The target was a DUF982 domain-containing protein from Phyllobacteriaceae.

Target sequence: MPDKRFDRPIYVRNGTYLVQEIADLQDALYFLEDWPENRRGTIYETARRACCAAWDGHYPLDAARKAFEGWARMTKILENETPVMPWMTAPREGRGGVPA

Starting minibinder sequence: SKKEMKKIAEAQQAVLDELIDEMAEAIEKGPEAGKKAVKESFKRLAENGITITNPKLMKLYNEEKDEEVKSMSMLIILIFLSFNNREKIRELSQ

All structures and binding outcomes described here were computed predictions, and none was measured experimentally.

The first step made the replacements Lys56Leu/Met72Phe in the starting binder, which served as the initial reference. Lys56, in helix 3, had rested against target Thr42, and Met72, in helix 4, against target Gly70, Arg73 and Met74. The variant's predicted affinity roughly matched that of the reference. Leu56 kept the Thr42 contact, while Phe72 traded target Met74 for target Glu69. Binder Ser73 and Ile76 picked up Met74, and binder Ile79 stopped packing against target Tyr59. These shifts may have offset one another, and neither replacement was kept.

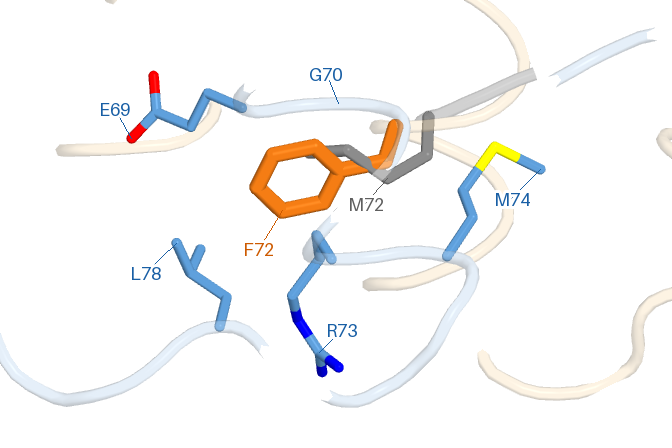
Met72Phe beside target Glu69, Gly70, Arg73 and Met74, with the old side chain in gray, the new one in orange and target residues in blue. In every panel, a dashed line is a polar contact in that particular model; the description keeps to bonds found in a majority of the models.

The second step, Glu68Trp/Met72Arg, changed the same methionine and a helix 4 glutamate that only grazed target Arg73. The pair was predicted to disfavor complex formation and was dropped. The variant could not be placed reliably on the target. An arginine close to target Arg73 might have been repelled, but the bulky tryptophan could also have been responsible.

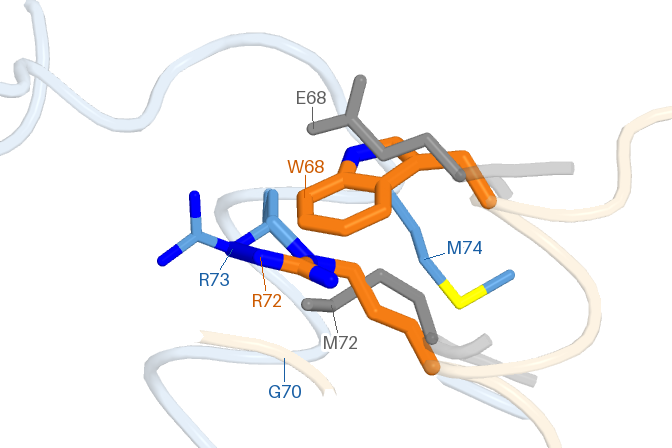
Glu68Trp/Met72Arg with target Gly70, Arg73 and Met74.

Phe83Tyr added a hydroxyl to a helix 4 ring that lay against target Arg49, Ala53 and Tyr59. Introducing it produced a decline in predicted binding, so phenylalanine stayed. No dependable bound arrangement emerged, leaving the new contacts unknown. The site may have lacked room for a longer side chain with a polar tip.

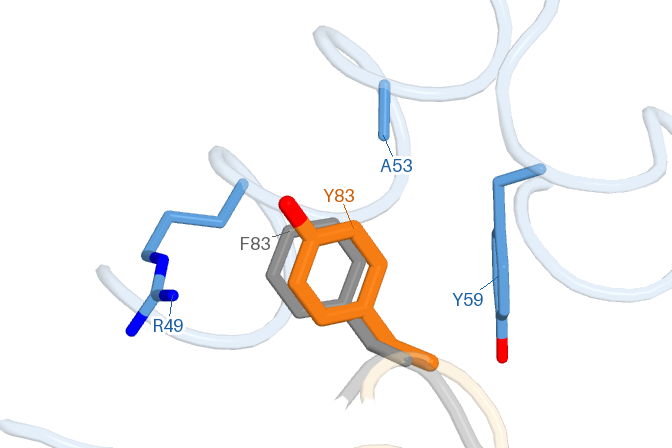
Phe83Tyr with target Arg49, Ala53 and Tyr59.

Ile79Tyr/Ser82Val altered two more helix 4 positions. Ile79 had packed against target Tyr59, Lys66 and Ala67 and made a backbone hydrogen bond to Tyr59, which Ser82 also touched. Modelled binding after these replacements was reduced, and the reference stood. The variant's placement was too uncertain to assign contacts. Crowding around Tyr59 by either larger side chain was one possible cause.

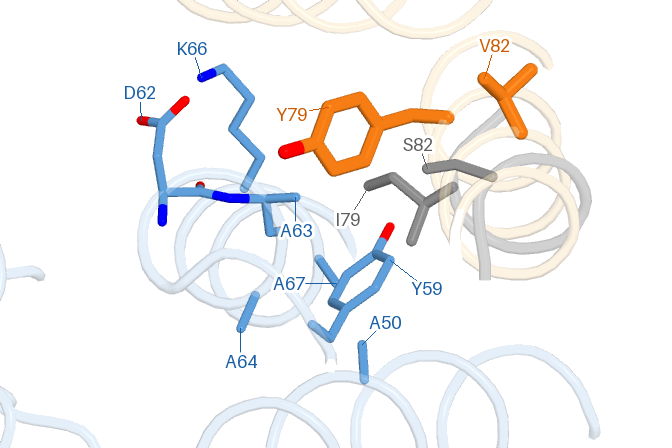
Ile79Tyr/Ser82Val laid onto the earlier design's pose, with target residues including Tyr59, Ala63, Lys66 and Ala67.

Val69Glu/Phe80Asp put two acids into helix 4. Val69 had contacted target Met74, whereas Phe80 had only brushed target Thr46 and Arg49. Against the reference, the pair was predicted to make a better binder, and this variant became the reference. Binder Glu69 formed a salt bridge with target Lys76, and Asp80 formed one with target Arg49. Pairing with these positive charges probably explained the gain, although the step did not separate the two contributions.

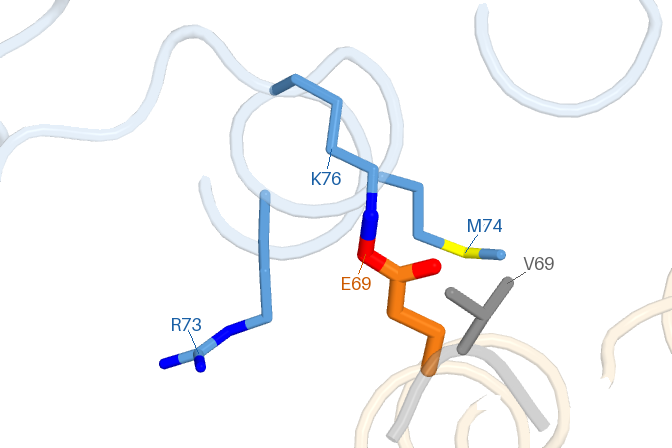
Val69Glu with target Arg73, Met74 and Lys76.

Leu60Lys replaced a helix 3 leucine that sat against target Ile43. Computed affinity was about level with the reference, and leucine was retained. Lys60 touched both Ile43 and target Met74, binder Glu64 also reached Met74, and binder Glu28 gained a salt bridge with target Arg8. The hydrocarbon portion of lysine presumably stood in for leucine, but the extra contacts brought no evident benefit.

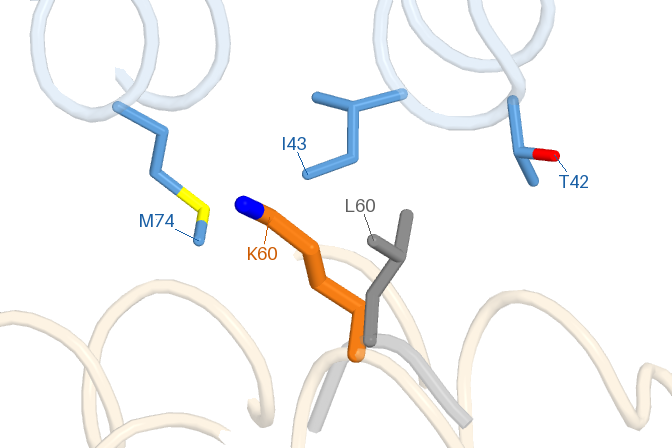
Leu60Lys with target Thr42, Ile43 and Met74.

Ser73Ile changed a small polar residue of helix 4 that had made only marginal contact with target Met74. The replacement was predicted to favor complex formation strongly and was carried forward. Ile73 packed against the methionine. Since it was the only change, the large gain belonged to this position, most likely because a branched nonpolar side chain covered hydrophobic surface that serine could scarcely reach.

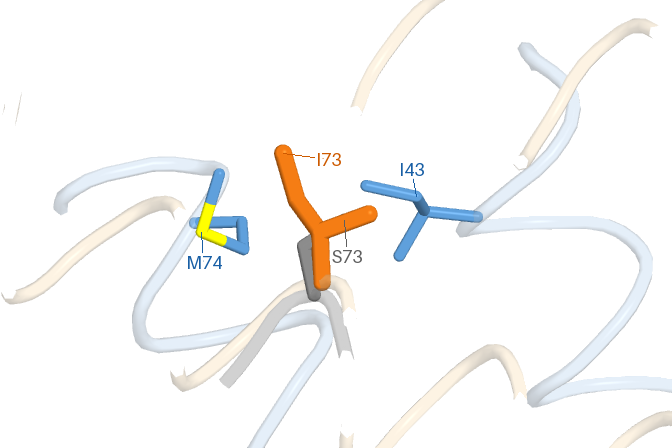
Ser73Ile with target Ile43 and Met74.

The eighth step was Leu75Phe/Arg86Met, again in helix 4. Leu75 had skimmed target Lys66, and Arg86 had lain along target Tyr59 and Pro60. Introducing the pair brought a large decline in predicted binding, and it was discarded. Phe75 packed against Lys66 and Met86 kept both of the arginine's partners, but binder Ile79 lost its Lys66 contact and its backbone hydrogen bond to Tyr59. The new ring may have displaced Ile79, or the arginine's charge may have mattered.

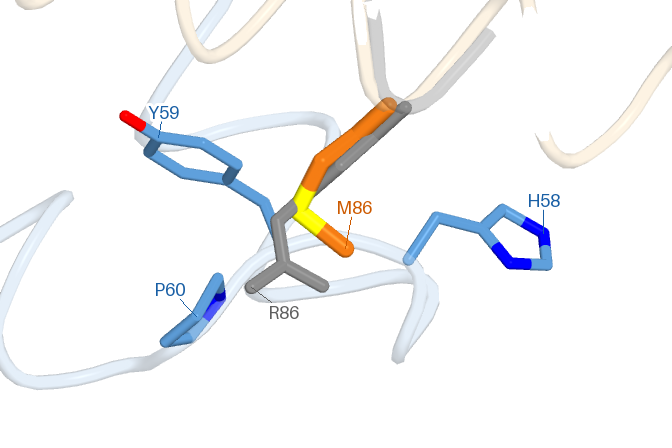
Arg86Met with target His58, Tyr59 and Pro60.

Glu69Asp/Phe83Leu made two binder side chains smaller. Glu69 had touched target Met74 and paired with target Lys76, and Phe83 had contacted target Arg49, Ala53 and Tyr59. Modelled binding after this step was improved, and both replacements entered the reference. Asp69 preserved the glutamate's interactions, while Leu83 kept Arg49 and Tyr59 and exchanged Ala53 for target Ala50. Together with the tyrosine result, this suggested that a compact nonpolar residue suited position 83, though Asp69 may have contributed. The backbone hydrogen bond from binder Ile79 disappeared here too, so its loss alone was unlikely to explain the preceding decline.

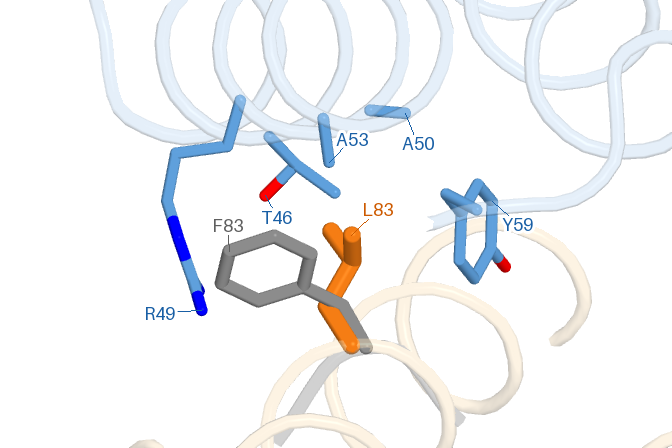
Phe83Leu with target Thr46, Arg49, Ala50, Ala53 and Tyr59.

Thr53Lys/Met72Ile changed a binder loop residue with no persistent target contact and the methionine that met target Gly70, Arg73 and Met74. Against the reference, the pair was predicted to leave the binder essentially unchanged, and it was not adopted. Lys53 found no stable partner, Ile72 held the same contacts as methionine, and binder Ile27 reached Arg73. As with phenylalanine earlier, position 72 appeared to accept another hydrophobic residue.

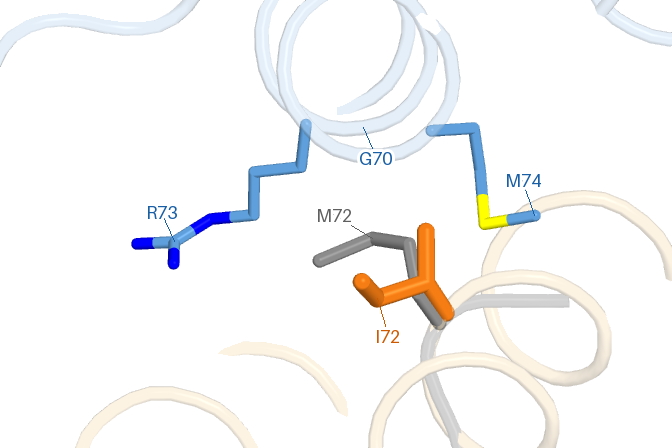
Met72Ile with target Gly70, Arg73 and Met74.

Glu28Lys/Asp69Gly removed two acids from the binder. Glu28, in helix 1, had paired with target Arg73 while lying near the like charge of target Glu69, and Asp69 had engaged target Met74 and Lys76. Predicted affinity remained close to that of the reference, which was kept. Lys28 made no lasting contact and Gly69 hardly reached Met74, so both salt bridges were gone. They may have contributed little, or relief of the repulsion may have compensated. This hinted, without proving it, that Asp80 had mattered more in the fifth step.

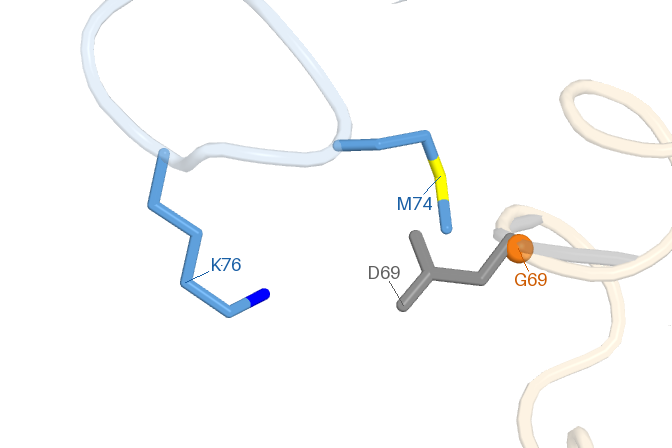
Asp69Gly with target Met74 and Lys76.

Glu22Ile/Ser41Thr involved residues in binder helices 1 and 2, neither of which had consistently touched the target. In the prediction, the pair left complex formation largely unaffected, and it was set aside. The new side chains likewise made no regular contact, which probably accounted for the result.

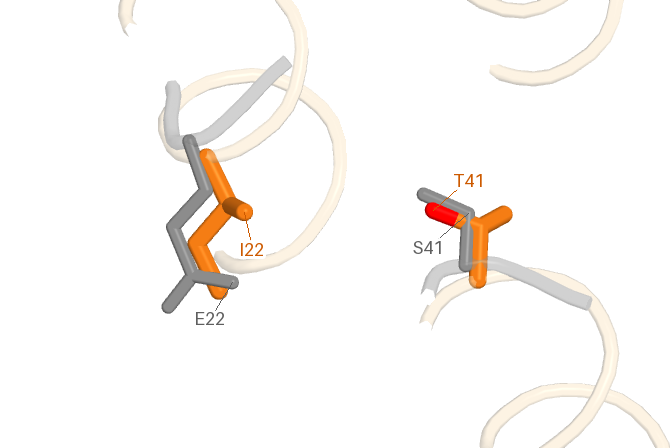
Glu22Ile/Ser41Thr, with no target residue near enough to be drawn.

Asn54Gln/Ser82Leu enlarged two binder residues. Asn54, in a loop, had lightly touched target Thr42, and Ser82 had both packed against target Tyr59 and hydrogen-bonded to it. Introducing the pair gave a steep decline in computed binding, and it was rejected. Gln54 packed against Thr42, and binder Arg86 gained a hydrogen bond to the backbone of target His58. Leu82 still touched Tyr59 but lacked the hydrogen bond, and binder Ile79 lost its packing on that tyrosine. Valine at position 82 had also accompanied a decline, suggesting a preference for a small polar residue, although neither replacement was tested alone.

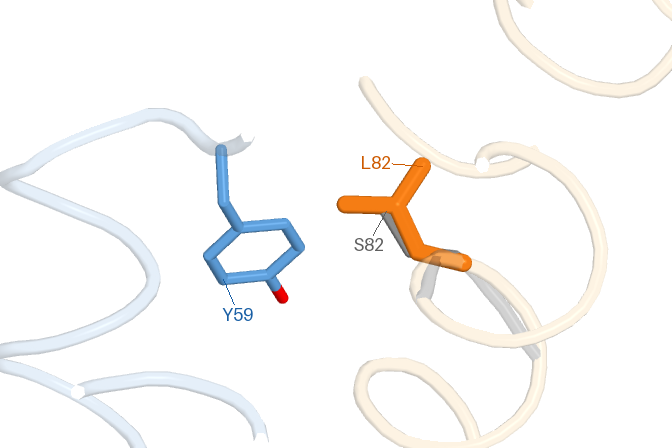
Ser82Leu with target Tyr59.

Leu60Gln returned to the helix 3 leucine beside target Ile43. Predicted binding after the replacement was about the same, and the reference did not change. Gln60 maintained the Ile43 contact, and binder Ile79 gained one with target Thr46. Like lysine, glutamine seemed long enough to supply the packing despite its polar end.

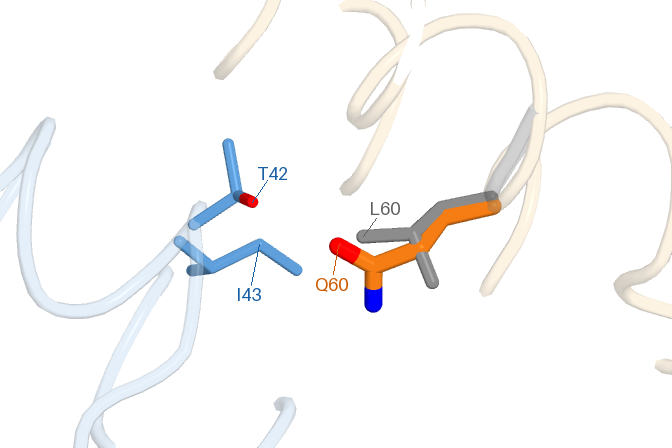
Leu60Gln with target Thr42 and Ile43.

Ala24Asp/Lys56Glu placed acids where binder Ala24, in helix 1, had met target Lys66 and binder Lys56 had met target Thr42. The resulting binder was predicted to be about as good as the reference and was not carried forward. Both contacts persisted, but Asp24 formed no salt bridge with Lys66 and lay near the negative charge of target Glu69. Any attraction to the lysine may therefore have been cancelled.

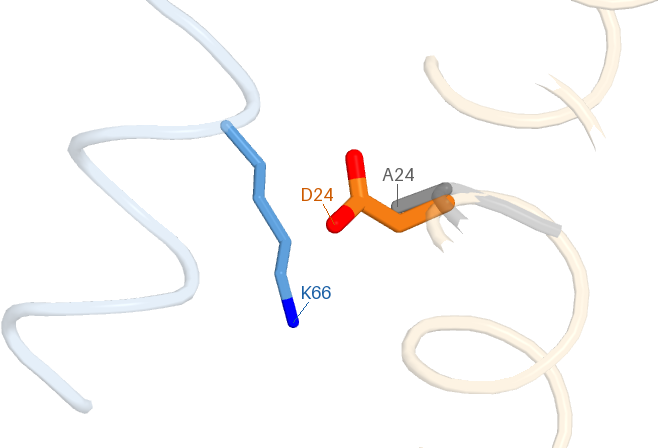
Ala24Asp with target Lys66.

Lys56Tyr/Asn84Tyr replaced the same lysine next to target Thr42 and a helix 4 asparagine that had hydrogen-bonded to target Arg49. Modelled affinity was similar to that of the reference, and neither tyrosine was kept. Tyr56 rested on Thr42, Tyr84 only grazed Arg49, and binder Ile79 gained contact with target Thr46. The hydrogen bond seemed dispensable, perhaps because binder Asp80 already paired with Arg49.

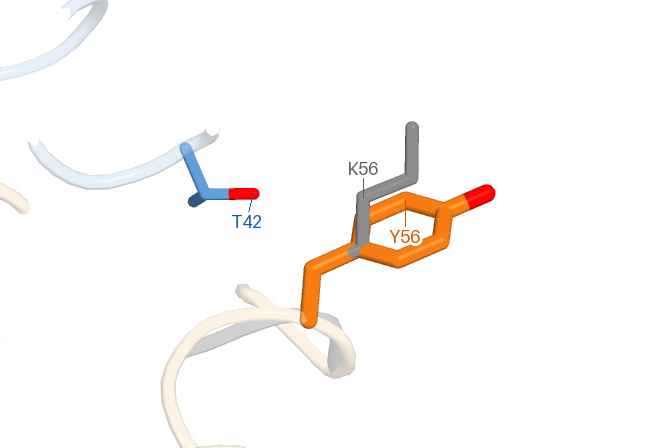
Lys56Tyr with target Thr42.

The best design overall was the reference established in the ninth step. It differed from the start by Val69Asp/Ser73Ile/Phe80Asp/Phe83Leu, was predicted to bind far better, and had a confidently modelled interface.

Final minibinder sequence: SKKEMKKIAEAQQAVLDELIDEMAEAIEKGPEAGKKAVKESFKRLAENGITITNPKLMKLYNEEKDEEDKSMIMLIILIDLSLNNREKIRELSQ

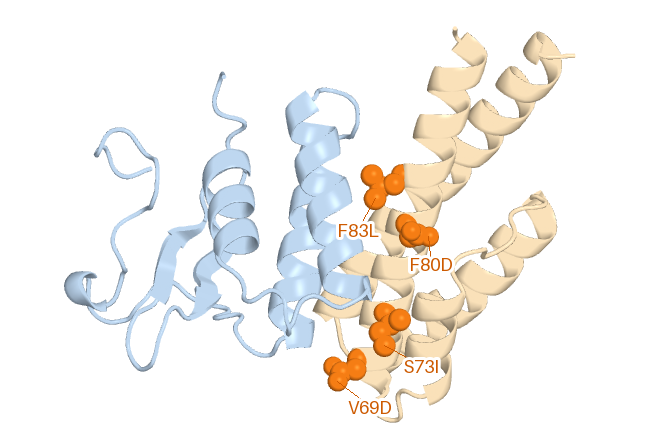
The whole final complex, with the target in pale blue, the binder in pale orange and the side chains that differ from the start as orange spheres.

Taken together, the predictions favored a binder whose helix 4 carried the interface on a mostly nonpolar face. The clearest preference was for isoleucine at position 73, against target Met74. Nearby, position 72 accepted methionine, isoleucine or phenylalanine, Ile76 covered target Ile43, Thr46 and Gly70, and Ile79 met target Tyr59, Lys66 and Ala67. Aspartate at position 80, facing target Arg49, and leucine at position 83 were also favored, though each arrived with a second replacement. Binder Asn84 and Glu87 gave Arg49 further polar partners, while Ser82 and Arg86 lay against Tyr59. Binder positions 24, 28, 56, 60, 69 and 84 tolerated quite different side chains.

The predictions argued mainly against disturbing the fit around target Tyr59 and Lys66. Tyrosine at binder position 83 was unfavorable on its own. Tyrosine at 79, valine or leucine at 82, and Leu75Phe/Arg86Met all appeared in double variants with poorer predicted binding, as did Glu68Trp/Met72Arg near target Arg73, so these warranted caution even though no single replacement among them could be blamed.